Nanobody design against a LytR/AlgR family response regulator

The target was a LytR/AlgR family response regulator transcription factor from Paraclostridium, possibly a single domain of it: MKIAICDDEKIYRDTVKSYIAKFSKSIDTSITIFEYDSGLKLLDDINDKDFDLIILDIVMDDIDGIETAKKIRFLDKEVCIVFLTNYSEYAIKGYGLNVYEYLLKESLNEEKLKKIILEVKKIKKLGL

The starting nanobody was: QVQLVESGGGLVQAGGSLRLSCAASGRTSSIAIVGWFRQAPGKERDIVAAIVLSLDVTYYADSVKGRFTISRDNAKNTVYLQMNSLKPEDTAVYYCNAQDRFGWPWGEPNSWGQGTQVTVSS

Modelled complex:
């Protein structure tokens, strides 16, 4: 399973990686993590990496997460997108982008992330 | 699959109230966002209100702020639009829409209801 983490703040990328590391052996799934500190850098790799899941911050400099997700959907309609943000008021702007889930950074924990990854694994195994 | 049924439309005098219902059935746990849209004759379908279910975050078009309220009842898998202080310009067919997390393929089946007519007489 290929996972992209896109957030301009390293501490949140490291938090997500730490949670995945804690449960990755227990879920019988090989996980490869790719990190991006901007939406533009993520978009440069979209065609080459064929991601299964993108964990994406909304509020970022240059190109924000909503605009990044719009460009992703133009190129890949099947990748699972999860927004992970400090700002719940921006979540509605994801309407029409087929976002899998909206999470607050303050409420993220190991169990929530494990559940999402297991659900994404099921979706991708259906071959769609 | 998710199926949506709108109800609660009708004829009402200006200043009156109606409550629309959007009842969901099928794989309802897959719904991320529910929106209400309206389409007046000869016009495009415009968003009226929406709710992000995981966060209980709501949105309202400027033309309805303070008059309309979107809410949900998870036990009934139903989203409501309470419409107060209705005006003749609110006359339209009202549709609900759901973003499905598990739709096949991703991004294709936005689930729409059949619509319910709201007519506000002056």
């Amino acid at each position: 399973m290929k996972i992209a983490i896109c957030d301009d703040e390293k501490i949140y990328r490291d938090t997500v990686k730490s949670y995945i590391a804690k449960f990755s052996k227990s879920i019988d799934t090989s996980i490869t993590i790719f990190e991006y500190d901007s939406g533009l850098k993520l978009l440069d790799d979209i065609n080459d990496k064929d991601f299964d899941l993108i964990i994406l911050d909304i509020v970022m400099d240059d190109i924000d997460g909503i605009e990044t997700a719009k460009k992703i959907r133009f190129l890949d309609k099947e990748v699972c997108i999860v927004f992970l943000t400090n700002y719940s008021e921006y979540a509605i702007k994801g309407y029409g982008l087929n976002v899998y889930e909206y999470l607050l950074k303050e409420s993220l924990n190991e169990e929530k992330l494990k559940k999402i990854i297991l659900e994404v694994k099921k979706i991708k195994k259906l071959g769609l | 699959q998710v199926q949506l049924v709108e109800s609660g439309g009708g004829l009402v005098q200006a200043g009156g109230s109606l409550r629309l219902s959007c009842a969901a059935s099928g794989r309802t746990s897959s719904i991320a966002i529910v929106g209400w849209f309206r389409q007046a004759p000869g016009k495009e379908r415009d968003i009226v209100a929406a709710i992000v279910l995981s966060l209980d975050v709501t949105y309202y078009a400027d033309s309805v702020k303070g008059r309309f309220t979107i809410s949900r009842d998870n036990a009934k898998n139903t989203v409501y639009l309470q419409m107060n202080s209705l005006k003749p310009e609110d006359t339209a067919v009202y549709y609900c829409n759901a973003q499905d997390r598990f739709g096949w393929p991703w991004g294709e089946p936005n689930s729409w209801g059949q619509g319910t007519q709201v007519t506000v007489s002056s």

The site spanned helices, strands and a loop running from target Tyr95 to Tyr100. The binder's CDR1 met target Tyr95, CDR2 covered the helix bearing target Ser88 and Ile92, and CDR3 followed the loop toward target Ile123. Every structure and binding outcome here came from computation, with nothing measured. Each variant was compared with the parent sequence, the best design up to that point.

1. G35A with N110E was predicted to weaken binding. In CDR1, Gly35 had hydrogen-bonded through its backbone to target Tyr95, while Asn110 in CDR3 had no steady partner. The variant could not be placed reliably, so crowding of the tyrosine by the added methyl was only a possibility.

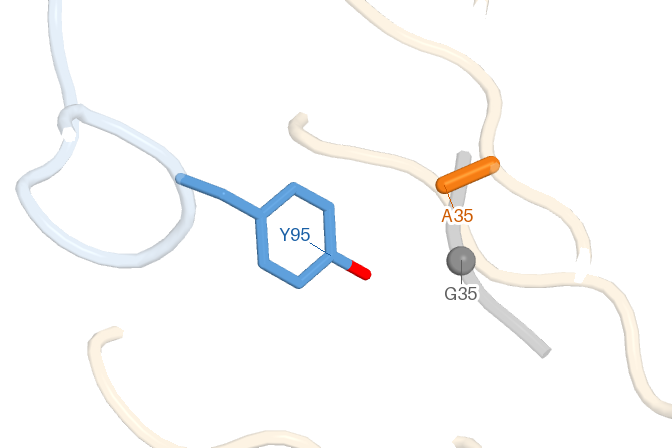
G35A beside target Tyr95, with the old side chain gray, the new one orange and the target blue. Dashes in these pictures mark polar contacts in a single prediction; the description keeps to bonds found in a majority of the models.

2. V34M with Q99I came out behind in the prediction. Val34 in CDR1 had only grazed target Tyr95, but Gln99 in CDR3 had hydrogen-bonded to the backbone of target Gly96 and Asn98. An isoleucine side chain could not supply those bonds, a plausible cost, though no dependable complex emerged.

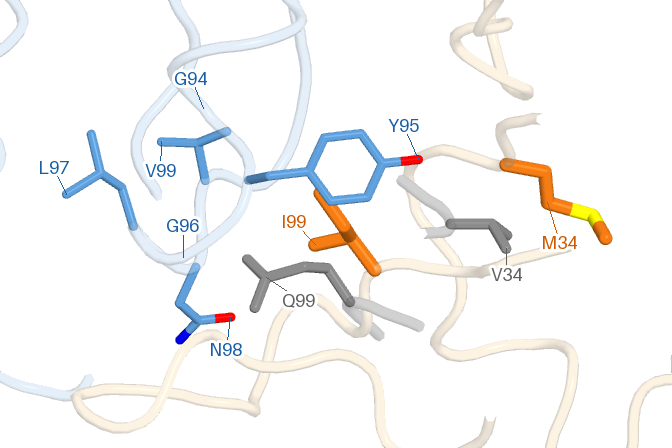
Q99I and V34M along target Gly94 to Val99.

3. D100A with F102Y, both in CDR3, was predicted to improve binding. Asp100 had lacked a stable contact, whereas Ala100 made a backbone hydrogen bond to target Asn98. The binder's new tyrosine rested against target Tyr100 and Ile123, as phenylalanine had. Shedding an unpaired charge may have helped, and both swaps entered the parent sequence.

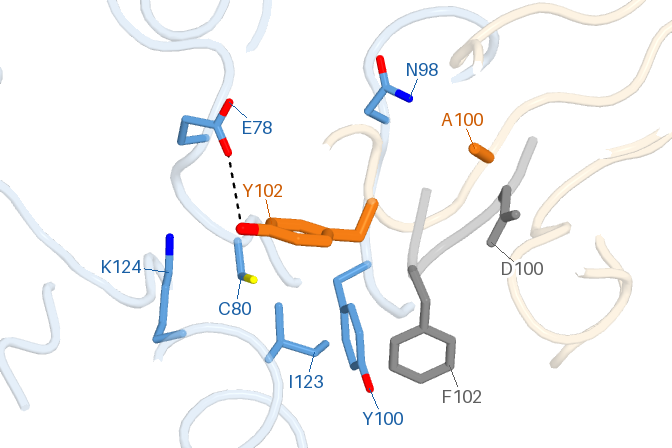
F102Y and D100A with target Asn98, Tyr100 and Ile123.

4. With V57N and Q99Y, predicted binding was far weaker. Val57 in CDR2 had touched target Ser88, and Gln99 had bonded to the backbone of target Gly96. No trustworthy arrangement was found, as with the earlier Gln99 replacement, suggesting that the target loop suited a slender, polar side chain.

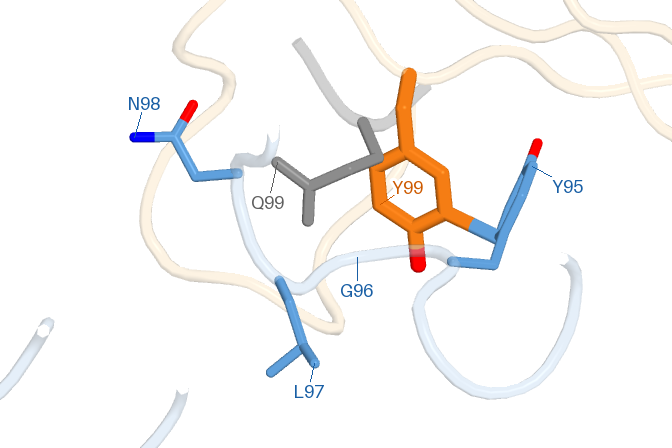
Q99Y beside target Tyr95 to Asn98.

5. G103I with P105A, in CDR3, was predicted to strengthen binding. Gly103 had scarcely reached target Asn98, but isoleucine lay against it, and binder Asn110 gained a hydrogen bond to the same residue. Ala105, like the proline, had no lasting contact. The added coverage perhaps outweighed some packing lost by binder Gln99. Both swaps were kept.

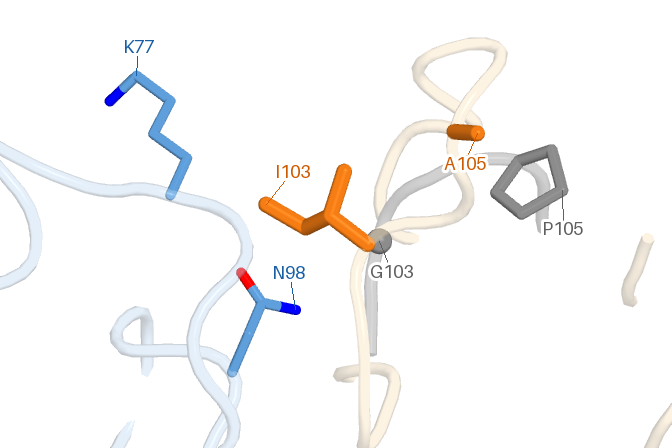
G103I and P105A with target Lys77 and Asn98.

6. I33A with W104H came out ahead in the prediction. In CDR1, the smaller Ala33 retained target Tyr95 but gave up target Tyr102. In CDR3, His104 reached target Leu128 where tryptophan had held nothing steadily, and the binder's Ala105 backbone bonded to target Glu78. Either reduced crowding or the new contacts could have helped, and both swaps were carried forward.

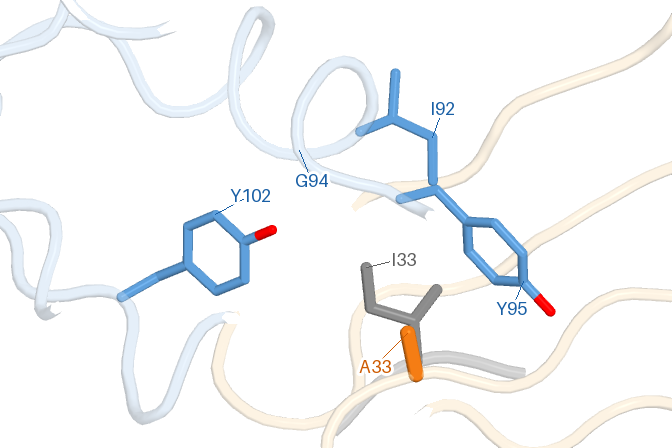
I33A among target Ile92, Tyr95 and Tyr102.

7. A50I with Y59S, in CDR2, was predicted to impair binding severely. Ile50 added target Ala91 to its neighbours, Ile92 and Tyr95. Ser59 still touched target Ile92 and bonded to the target's Glu89 backbone, but CDR3 lost hydrogen bonds to target Glu78 and Asn98. Redistributing bulk over the helix may have shifted the whole binder.

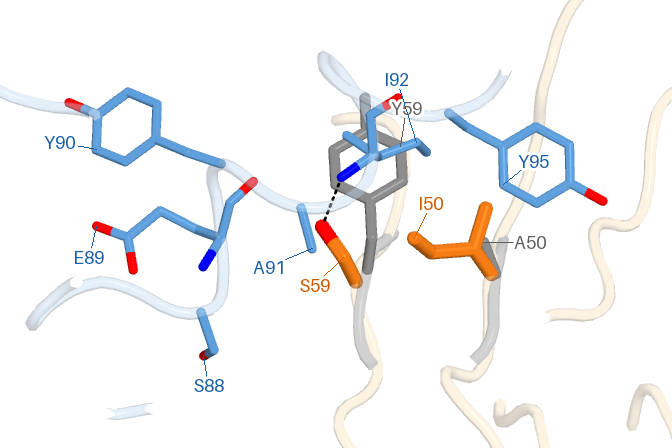
A50I and Y59S near target Glu89, Ile92 and Tyr95, with the old binder laid onto the new pose.

8. The R27W and Y102K variant was predicted to bind much more weakly. Position 27 in CDR1 had no regular partner before or after. Binder Tyr102 had leaned on target Ile123, whereas lysine merely brushed target Asn98, and neighbouring Arg101 lost its backbone pairing with target Tyr100. That hydrophobic patch probably preferred a ring to a charge.

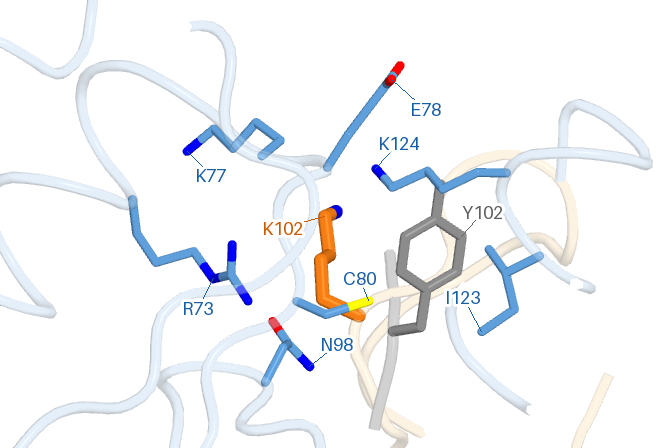
Y102K with target Glu78, Asn98 and Ile123.

9. L55M with R101S fell far behind in the prediction. Met55 in CDR2 preserved leucine's contacts with target Ser88, Tyr102 and Leu104. In CDR3, Ser101 kept the backbone pairing with target Tyr100 but lost arginine's additional hydrogen bond there and its salt bridges to target Glu101 and Glu119. Leaving those acids unpartnered seemed the likelier cost.

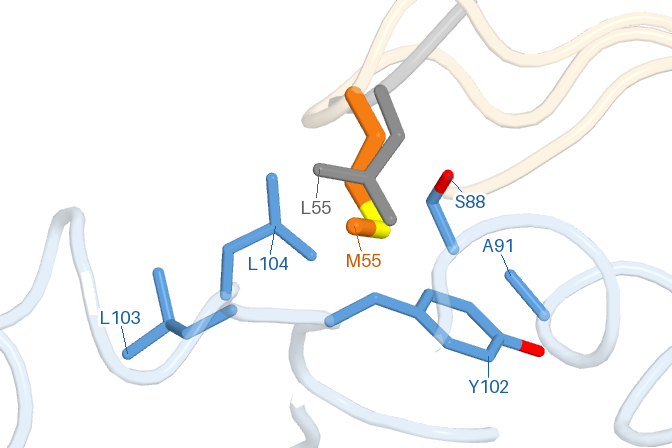
L55M against target Ser88, Tyr102 and Leu104.

10. For A32F with V57R, predicted binding was much weaker. In CDR1, Phe32 pressed against target Val99 and Tyr102, where alanine had only skimmed the valine. However, Arg57 nearly let go of target Ser88, binder Val52 lost target Ala91 and Tyr102, and binder Ser54 lost its bond to target Glu101. The larger residues may have displaced CDR2.

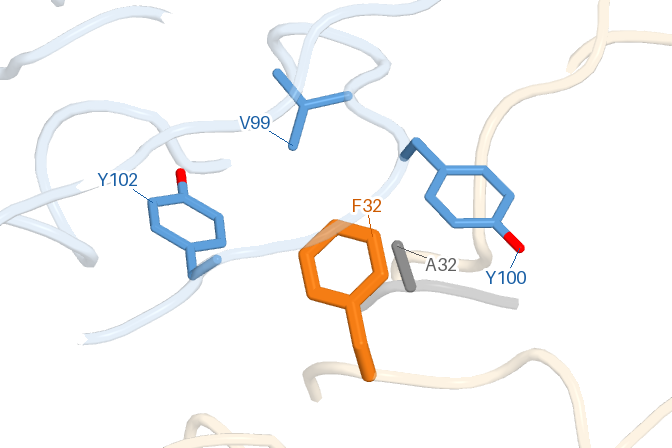
A32F beside target Val99, Tyr100 and Tyr102.

11. The V52I and N110E variant was predicted to bind more tightly. Ile52 in CDR2 kept valine's contacts with target Ala91, Ile92 and Tyr102, perhaps filling that hydrophobic space better. Glu110 gave up the hydrogen bond to target Asn98, which the binder's Pro109 backbone took over. Both swaps joined the parent sequence, casting more suspicion on G35A in the first variant.

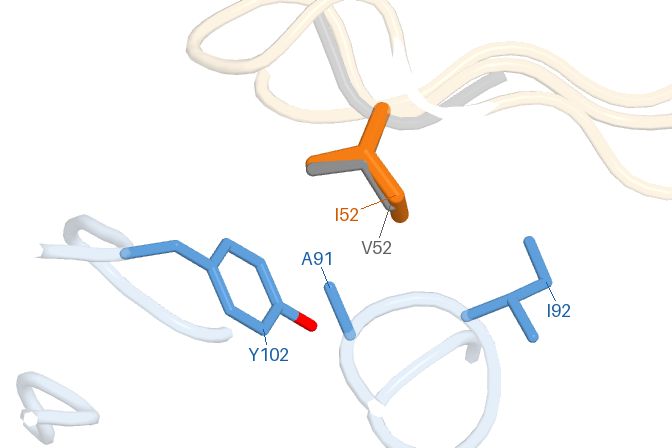
V52I among target Ala91, Ile92 and Tyr102.

12. A33M with V57H was predicted to weaken binding. Met33 reached beyond target Tyr95 to Ile92 and Tyr102, and His57 added a hydrogen bond to the target's Ser88 backbone. Binder Ile52 lost target Ile92, however, so methionine may have competed for space already well filled.

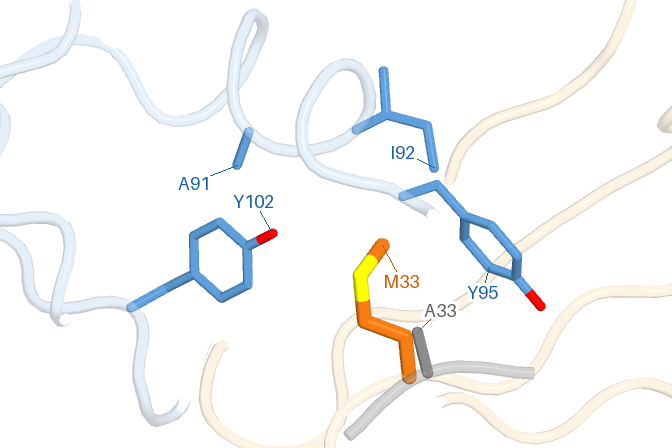
A33M among target Ile92, Tyr95 and Tyr102.

13. V57S with R101Q came out behind in the prediction. Ser57 traded packing against target Ser88 for a bond to its backbone. Gln101 preserved arginine's contacts with target Tyr100, but target Glu101 lost both its salt bridge and its bond to binder Ser54. This again suggested that the positive charge mattered.

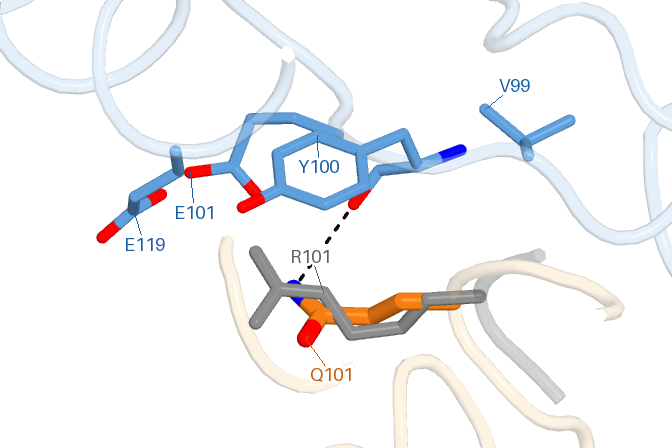
R101Q with target Tyr100, Glu101 and Glu119.

14. V57I with A100Y left predicted binding essentially unchanged. Ile57 still met target Ser88, and binder Tyr100 bonded to target Asn98 as alanine had. That bond came from the backbone, which probably explained the tolerance for a larger side chain. Neither swap was kept.

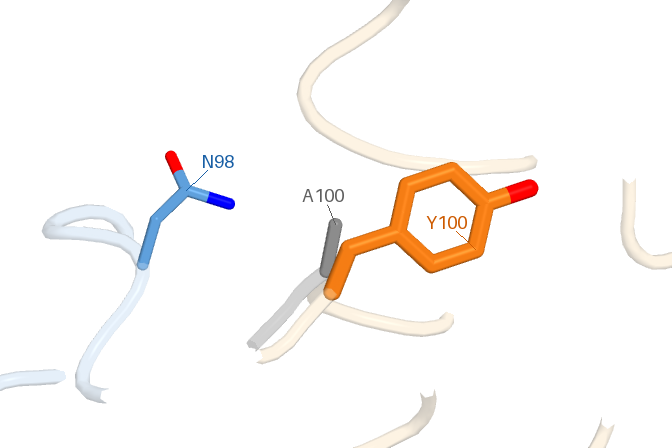
A100Y beside target Asn98.

15. L55Y with Y59R was predicted to impair binding greatly. In CDR2, Leu55 had sat against target Tyr102, and Tyr59 against target Ile92. Extra bulk at the first spot or charge at the second might have spoiled these hydrophobic contacts, but the modelled complex was too uncertain to say.

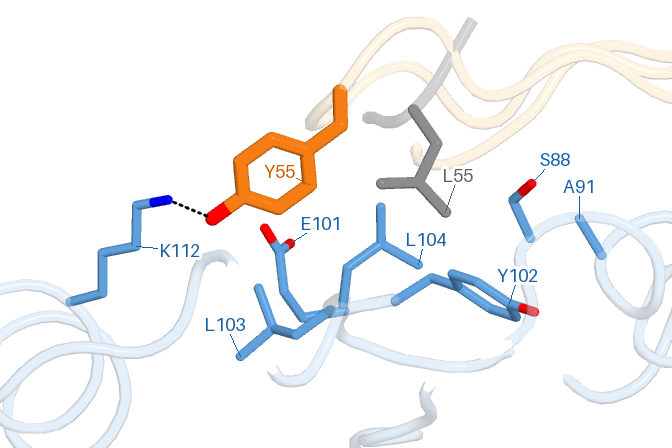
L55Y near target Ser88, Tyr102 and Leu104.

16. With L55P and I103T, predicted binding was weaker. Pro55 still touched target Tyr102, while Thr103 left target Asn98 to bond with the target's Lys77 backbone. Proline may have strained CDR2, or the new bond may have been a poor exchange for isoleucine's packing.

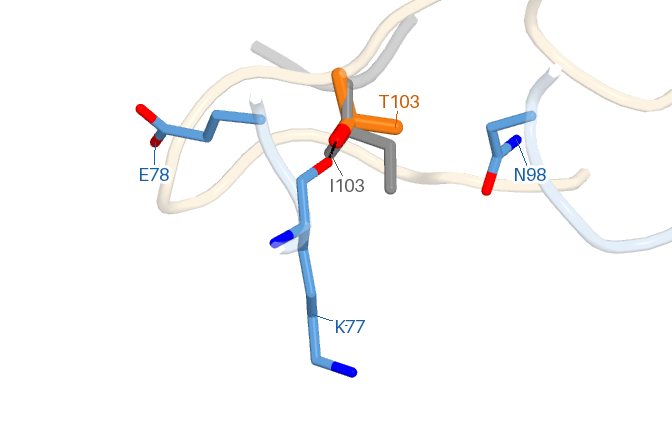
I103T with target Lys77, Glu78 and Asn98.

17. V34I with N97D came out far behind in the prediction. Position 34 remained marginal, and Asp97 in CDR3 kept asparagine's hydrogen bonds to target Tyr95. Binder Ile103 and Pro109 lost target Asn98, although contacts formed elsewhere. Burying a negative charge beside the tyrosine was a plausible penalty that the contacts alone could not establish.

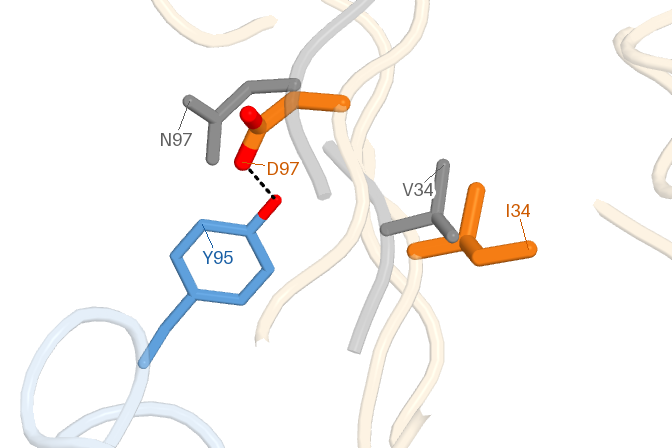
N97D and V34I around target Tyr95.

18. The G35F and N97I variant was predicted to bind far more weakly. Both original residues had hydrogen-bonded to target Tyr95. No credible placement emerged, but phenylalanine probably took up the tyrosine's room, and isoleucine offered it no polar side chain.

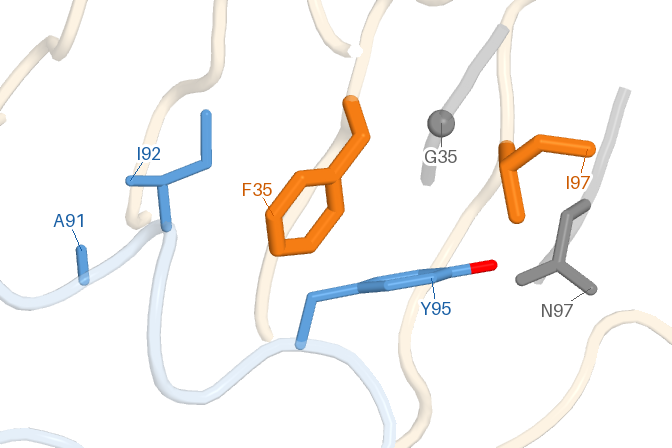
G35F and N97I with target Ala91, Ile92 and Tyr95.

The best design was variant 11, predicted to bind far more tightly than the start. It carried I33A, V52I, D100A, F102Y, G103I, W104H, P105A and N110E: QVQLVESGGGLVQAGGSLRLSCAASGRTSSIAAVGWFRQAPGKERDIVAAIILSLDVTYYADSVKGRFTISRDNAKNTVYLQMNSLKPEDTAVYYCNAQARYIHAWGEPESWGQGTQVTVSS

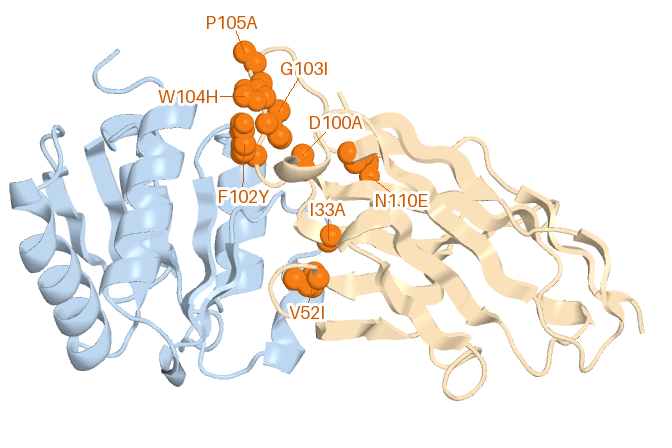
The final complex, with the target pale blue, the binder pale orange and side chains changed from the start as orange spheres.

Because swaps came in pairs, preferences at single positions remained inferences. The predictions favored a roomy, uncharged pocket for target Tyr95, built from the binder's small Ala33, Gly35 and Ala50, aromatic framework Phe37 and polar Asn97. Beside it, they favored hydrophobic CDR2 residues, Ile52, Leu55 and Tyr59, over target Ala91, Ile92 and Tyr102, with valine or isoleucine at binder position 57.

In CDR3, they favored Gln99 for bonding to the target backbone, positive Arg101 facing target Glu101, an aromatic residue at 102 against target Ile123, and Ile103 against target Asn98. They disfavored bulk or charge around target Tyr95, loss of the binder's Arg101 charge or position 102 ring, and larger side chains that won new contacts by unseating CDR2.